# An antibody Fv against a DUF7718 protein

The target is a DUF7718 domain-containing protein from Bacteroidota.

Target sequence: MNEKEFFIYLGNRYSDKIRFHFKKEKGKILDLLVQYESIINEKWVAIVRYDCAHGFFHRDILHPKGDKEKKVIDVPDLKYGFKFAKQDMEDRWEWYKEQYLIKMTNDK

Starting Fv, numbered sequentially along each chain: VH: EVKLQESGGGLVQPGGSLKLSCATSGFDFDEYSMYWVRQTPEKRLEWVAYIDALIIETYYPDTVKGRFTISRDNAKNTLYLQMSRLKSEDTAMYYCARAKFTKEYSYWGQGTTVTVSS VL: DIVLTQSPSSLSASLGDTITITCHASQNVAKFLSWYQQKPGNIPKLLIYKASNLHTGVPSRFSGSGSGTGFTLTISSLQPEDIATYYCQQLYFDKLTFGGGTKLEIK

Co-folded model of the target and the binder:
Amino acid sequence: MNEKEFFIYLGNRYSDKIRFHFKKEKGKILDLLVQYESIINEKWVAIVRYDCAHGFFHRDILHPKGDKEKKVIDVPDLKYGFKFAKQDMEDRWEWYKEQYLIKMTNDK
Amino acid sequence: EVKLQESGGGLVQPGGSLKLSCATSGFDFDEYSMYWVRQTPEKRLEWVAYIDALIIETYYPDTVKGRFTISRDNAKNTLYLQMSRLKSEDTAMYYCARAKFTKEYSYWGQGTTVTVSS
Amino acid sequence: DIVLTQSPSSLSASLGDTITITCHASQNVAKFLSWYQQKPGNIPKLLIYKASNLHTGVPSRFSGSGSGTGFTLTISSLQPEDIATYYCQQLYFDKLTFGGGTKLEIK
Repeated sequence: MNEKEFFIYLGNRYSDKIRFHFKKEKGKILDLLVQYESIINEKWVAIVRYDCAHGFFHRDILHPKGDKEKKVIDVPDLKYGFKFAKQDMEDRWEWYKEQYLIKMTNDK
Repeated sequence: EVKLQESGGGLVQPGGSLKLSCATSGFDFDEYSMYWVRQTPEKRLEWVAYIDALIIETYYPDTVKGRFTISRDNAKNTLYLQMSRLKSEDTAMYYCARAKFTKEYSYWGQGTTVTVSS
Repeated sequence: DIVLTQSPSSLSASLGDTITITCHASQNVAKFLSWYQQKPGNIPKLLIYKASNLHTGVPSRFSGSGSGTGFTLTISSLQPEDIATYYCQQLYFDKLTFGGGTKLEIK
């Protein structure tokens, strides 16, 4: 089983990134993680995560208190899952970050 | 040059059907989410359908859900709207629009007119 | 769904005036609100995106402000070509909504 991980930075400040993590065996993708992370209070924080735990590709919108919003994403395979998640995060990361920050403020 | 051109509008009776098309050129169509937006005779702007670049998600407002179906053919750079069970309230100019969520939404077609009348 | 309430619905002003148009969102949309201008007989054209960013080619007399639920479009030094209907628009995930429009006339 091969595992690979890499990052793509978002914006121009190196404070926002997409993490990609793959598990492969015999040329097949067995597991996929695509995660948007941002520096908040001097720490990298996960804000949105796509993964295929329990056999379903899904998106988790992560909240400061540790709860989350889960949505099943019906993809034909994990190659499509990768492209969908990457496109979503490249397009929406500022919105995801702002919603996270709003929930931090409201919880104080 | 980004181009969007709608077609397929016309006069139809209540309960009828139409299929709209939007031919696109000048950009990588399969990288963009697409919208149908309509403008009523009262000049109100209303979203009526959304489809993502990879044909994984579609969304509709409650006013058209179950009656309208958005689709796309990425090989032909063409967006479609199948409209069924048309009502007089669906009378409008229909536009297709290219969008990215955190970027500009400045590319609209010229529109095609749908008139639902007895 | 998110409702955008725009006011006023119509406005009459003189050349050289400064006017403001407001847009209220029923839910927090952060900074993700846009303003469009539709001149008579034309399609809507983007003026401002992400609350305050001028689209390419838009004169600096247009400005936008706001975040969360309250947003303002300001037009200073009104010109004759500013006769139009102005719309606010937001995008919450994949759902587009528009304000009801503000018709601007120059008296």

All structures and binding outcomes here are computed predictions rather than measurements.

## CDR-H2

The first round makes heavy-chain Ile56→Phe, where the isoleucine rests against the target's Val75 and Phe84. The variant is predicted to fall far short of the parent, the best design so far. The model cannot place it reliably, and a plausible inference is that the ring is too bulky for this hydrophobic spot.

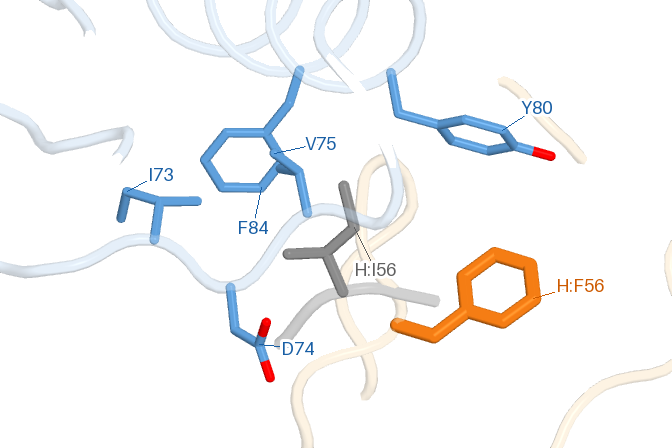
Heavy-chain Ile56→Phe laid onto the parent's pose near target Val75, Tyr80 and Phe84, with the old side chain gray, the new one orange and target residues blue. In every panel, a dashed line is a polar contact in that particular model; the text follows the consensus of the predictions, so the two can differ.

Next is heavy-chain Glu57→Met. The glutamate forms a salt bridge with target Lys71 and leans on Phe84. The mutation is predicted to lower affinity, and its pose is uncertain. Methionine could still offer Phe84 a nonpolar surface, so the missing charge is the likelier cause.

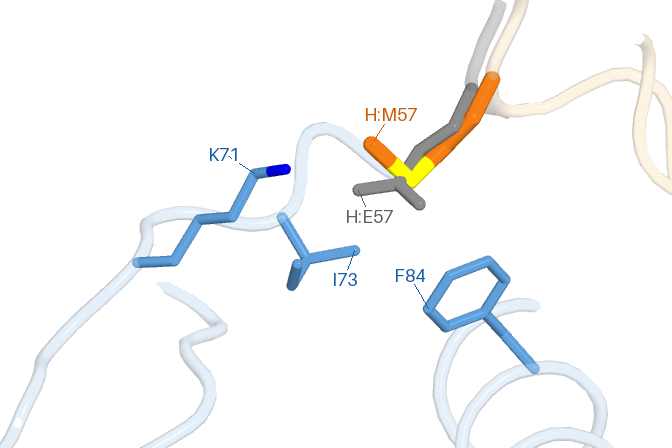
Heavy-chain Glu57→Met, with target Lys71, Ile73 and Phe84.

## CDR-L1 and CDR-L3

Light-chain Asn28→Asp alters a residue that only grazes target Ile102. It produces a large loss in predicted binding, with no dependable pose. So faint a contact does not explain this, though added negative charge may be unwelcome near the target's acidic Glu94 and Glu98.

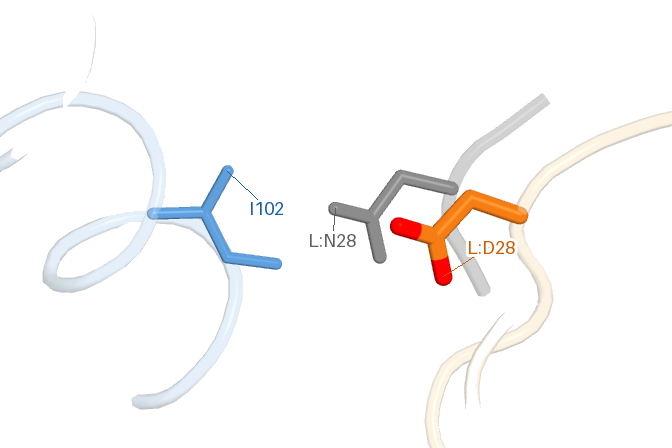
Light-chain Asn28→Asp, with target Ile102.

Light-chain Phe32→Arg replaces a ring lying across the target's helical Glu94, Trp95 and Glu98. This binder is expected to perform far worse than the parent, and no convincing complex emerges. Arginine might seem to suit two glutamates, but the site probably needs the broad, flat face of the ring.

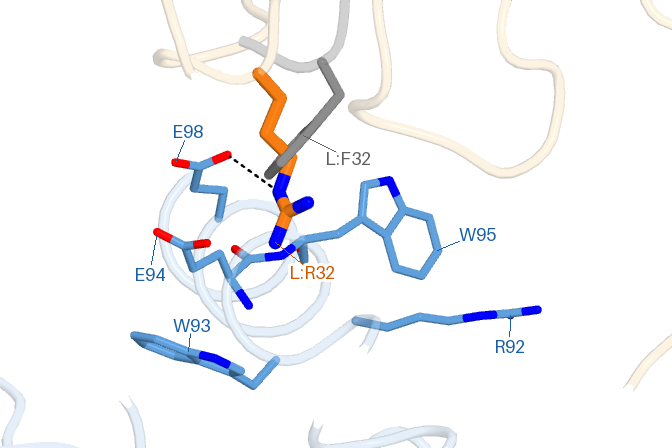
Light-chain Phe32→Arg, with target Glu94, Trp95 and Glu98.

Light-chain Asp94→Glu lengthens the side chain that pairs with target Arg92. The model marks it as strongly affinity-lowering and cannot settle on a pose. Since the charge is unchanged, the extra methylene presumably fits poorly or disturbs the loop.

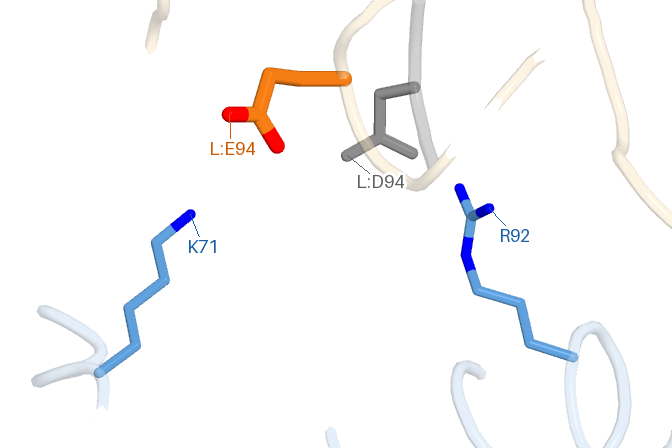
Light-chain Asp94→Glu, with target Lys71 and Arg92.

Light-chain Tyr92→Gly removes a ring that touches target Trp95. It produces a gain in predicted binding and joins the parent. The glycine makes no lasting contact, but its neighbor Phe93 gains a backbone hydrogen bond to target Arg92. Heavy-chain Tyr50 also hydrogen-bonds to that arginine, and heavy-chain Glu57 adds a salt bridge to target Arg59. Less bulk or a more flexible backbone may let the whole Fv seat better.

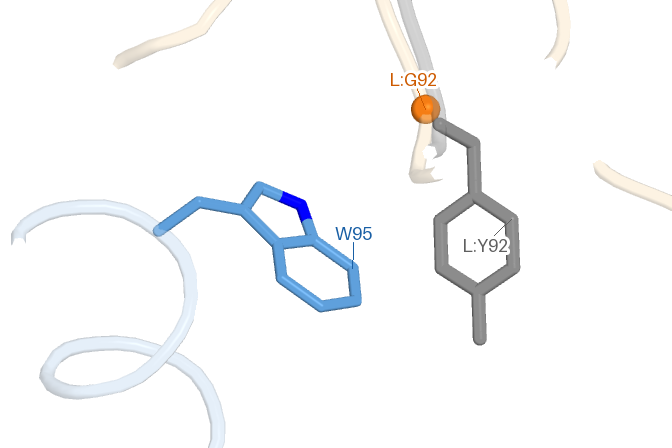
Light-chain Tyr92→Gly, with target Trp95.

## The heavy chain along target Gln87 and Asp91

Heavy-chain Thr102→Pro changes a CDR-H3 residue that sits against target Asp91 and hydrogen-bonds to it through the backbone. The variant is predicted to underperform the parent. Proline loses steady contact, and although heavy-chain Lys100 gains a salt bridge to Asp91, heavy-chain Phe101 loses its backbone bond there and Glu57 its bridge to target Arg59. Proline has no amide hydrogen and restricts the backbone, which likely spoils the loop's fit.

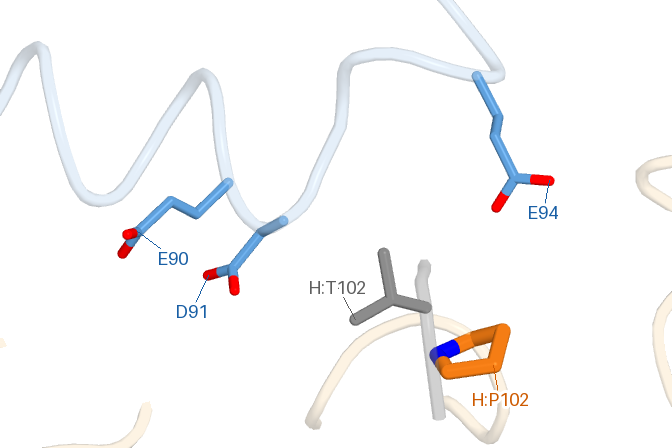
Heavy-chain Thr102→Pro, with target Glu90, Asp91 and Glu94.

Heavy-chain Ala53→Ser, in CDR-H2, adds a hydroxyl where alanine just brushes target Gln87. It is predicted to preserve affinity, and the parent keeps alanine. Serine does hydrogen-bond to Gln87, but that may merely repay the cost of displacing water.

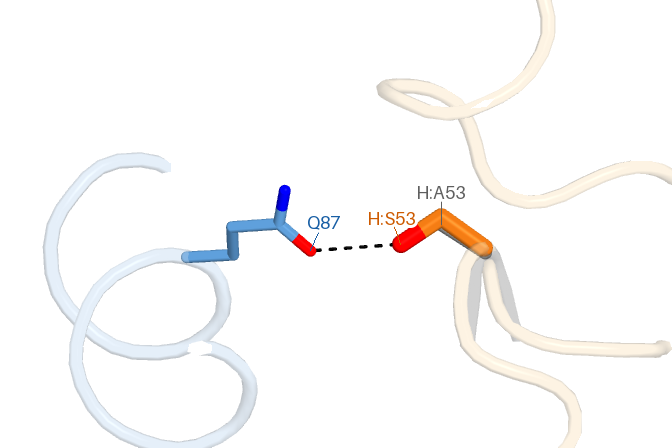
Heavy-chain Ala53→Ser, with target Gln87.

Heavy-chain Phe101→His swaps a ring nestled against target Asp91, Arg92 and Trp95, at a position whose backbone bonds to Asp91. Computed binding improves, and the mutation is carried forward. Histidine retains those contacts and adds a side-chain hydrogen bond to Asp91. A ring that can also donate a hydrogen bond seems a better partner for the carboxylate.

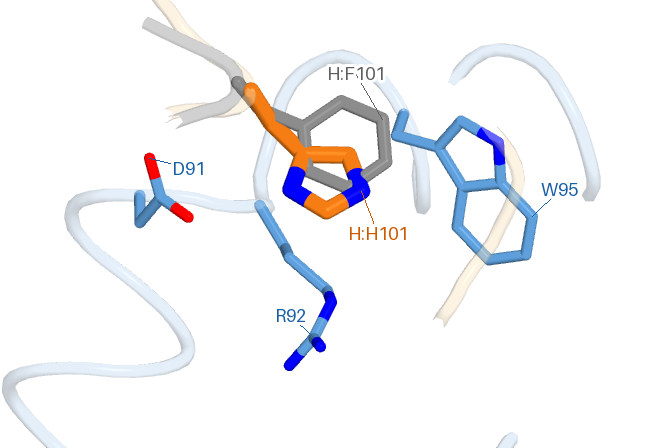
Heavy-chain Phe101→His, with target Asp91, Arg92 and Trp95.

## The light chain around target Trp95

Light-chain Lys31→Tyr comes next. The lysine paired with target Glu94 in the starting design but has no stable contact in the current parent. The variant is predicted to match the parent and is not kept. Tyrosine finds no partner either, so in this pose there is apparently little to gain or lose.

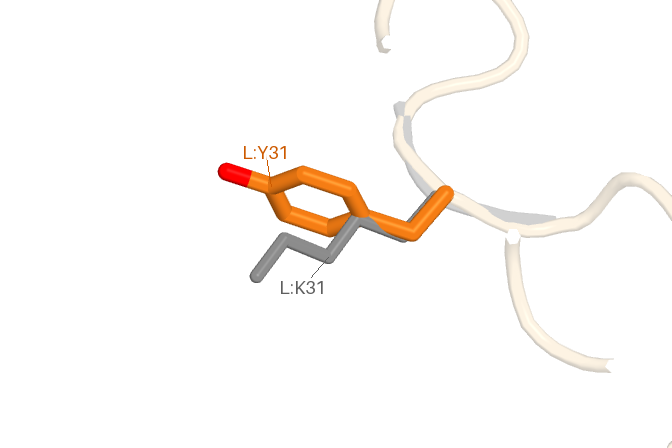
Light-chain Lys31→Tyr, with no target residue near enough to draw.

Light-chain Phe32→Leu returns to the ring covering target Glu94, Trp95 and Glu98. The prediction is sharply lower affinity. Leucine reaches only Trp95, while heavy-chain Leu54 loses touch with target Gln87, and heavy-chain His101 with target Arg92 and Trp95. Taken with the arginine result, this suggests that the ring's shape helps position both chains, and that hydrophobicity alone is insufficient.

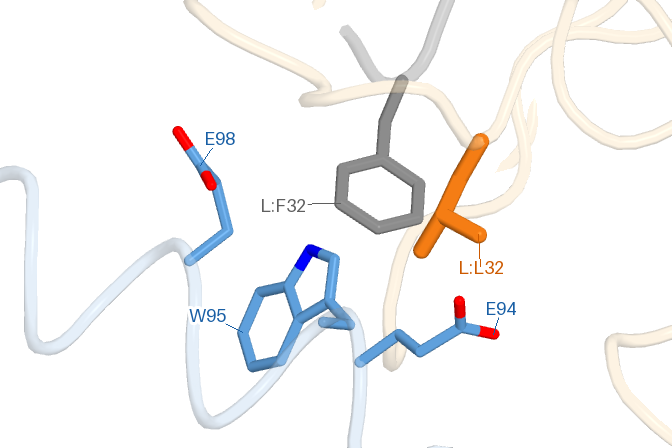
Light-chain Phe32→Leu, with target Glu94, Trp95 and Glu98.

Light-chain Phe93→Leu replaces a residue that contacts target Arg59, Arg92, Trp95 and Tyr96 and makes a backbone hydrogen bond to Arg92. It produces no net change in predicted binding, so phenylalanine stays. Leucine keeps only the backbone bond and the Tyr96 contact, implying that the ring's other contacts contribute little.

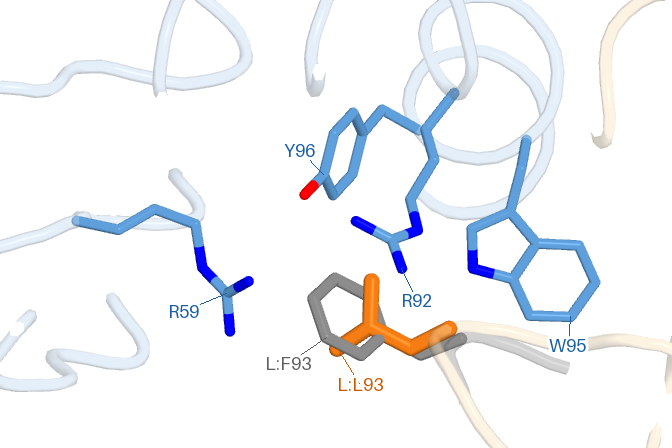
Light-chain Phe93→Leu, with target Arg59, Arg92, Trp95 and Tyr96.

## Target Val75, Phe84 and Glu94

Heavy-chain Ile56→Tyr revisits the isoleucine set against target Val75 and Phe84. This binder is predicted to trail the parent badly, and its placement is unreliable. As with phenylalanine, the ring probably crowds the site.

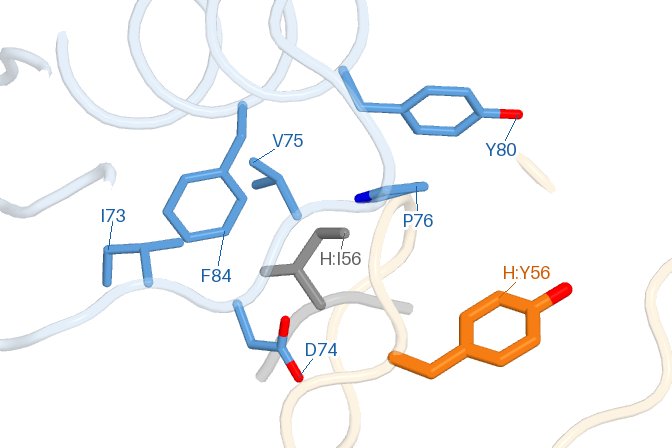
Heavy-chain Ile56→Tyr, with target Val75, Pro76, Tyr80 and Phe84.

Heavy-chain Ile56→Val trims one carbon from the same side chain. It is predicted to enhance affinity and becomes part of the parent. Valine keeps target Val75 and Phe84 and also meets Tyr80. Heavy-chain Leu54 now lies against that tyrosine and bonds to it through the backbone, and heavy-chain Thr102 shows a backbone bond to target Asp91 again. The smaller residue seems to let CDR-H2 settle closer, consistent with both aromatics faring poorly.

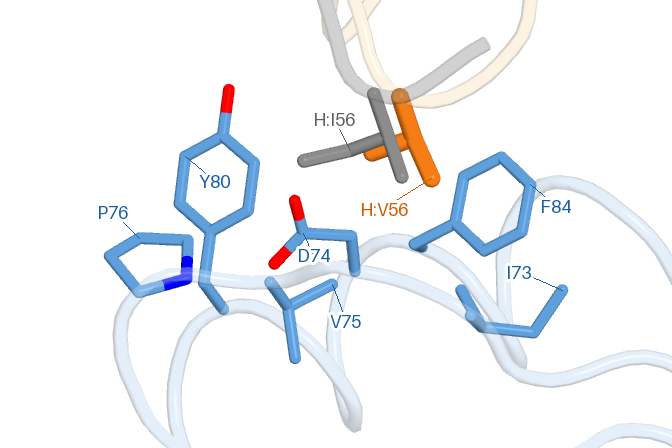
Heavy-chain Ile56→Val, with target Val75, Pro76, Tyr80 and Phe84.

Light-chain Lys31→Tyr is then tried in this parent, where the lysine once more forms a salt bridge with target Glu94. It produces a large loss in predicted binding, and the model finds no trustworthy pose. The mutation was neutral when the lysine was unpaired, so its cost probably depends on whether that bridge is present.

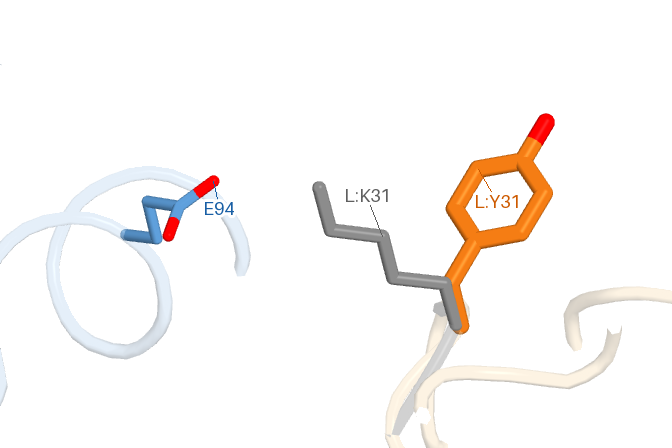
Light-chain Lys31→Tyr laid onto the parent's pose, with target Glu94.

## The whole interface

The best design carries heavy-chain Ile56→Val/Phe101→His and light-chain Tyr92→Gly. It is predicted to bind far better than the starting Fv, with a confidently modelled interface.

Final sequence: VH: EVKLQESGGGLVQPGGSLKLSCATSGFDFDEYSMYWVRQTPEKRLEWVAYIDALIVETYYPDTVKGRFTISRDNAKNTLYLQMSRLKSEDTAMYYCARAKHTKEYSYWGQGTTVTVSS VL: DIVLTQSPSSLSASLGDTITITCHASQNVAKFLSWYQQKPGNIPKLLIYKASNLHTGVPSRFSGSGSGTGFTLTISSLQPEDIATYYCQQLGFDKLTFGGGTKLEIK

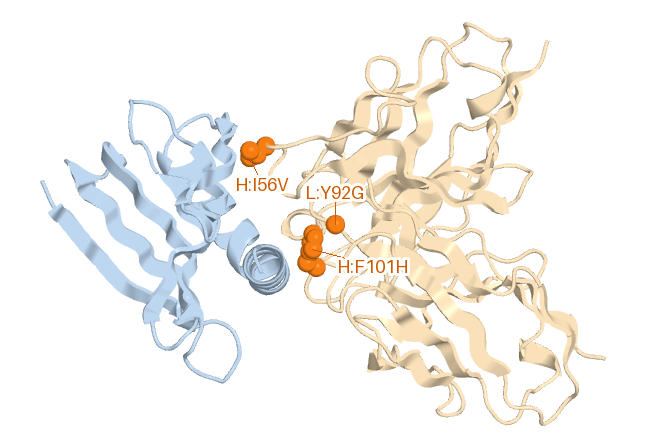
The final complex, with the target pale blue, the binder pale orange and the side chains that differ from the start as orange spheres.

Against the target's Val75, Tyr80 and Phe84, the predictions favor aliphatic residues: heavy-chain Leu54 and a small valine at 56. Beside them, heavy-chain 57 is best left acidic, facing target Arg59 and Lys71. Target Asp91 is held by the backbone of heavy-chain 101 and 102. Histidine is preferred at 101, although its side-chain hydrogen bond is absent from the final model.

Along target Glu94, Trp95 and Glu98, the predictions favor phenylalanine at light-chain 32, with light-chain Lys31 and Lys50 pairing with Glu94. Target Arg92 takes hydrogen bonds from heavy-chain Tyr50 and the backbone of light-chain 93, where phenylalanine or leucine serves. Glycine is preferred to tyrosine at light-chain 92.

In the heavy chain, the predictions argue against aromatics at 56, methionine at 57 and proline at 102. In the light chain, they disfavor aspartate at 28, arginine or leucine at 32, glutamate at 94, and tyrosine at 31 when the lysine there is paired.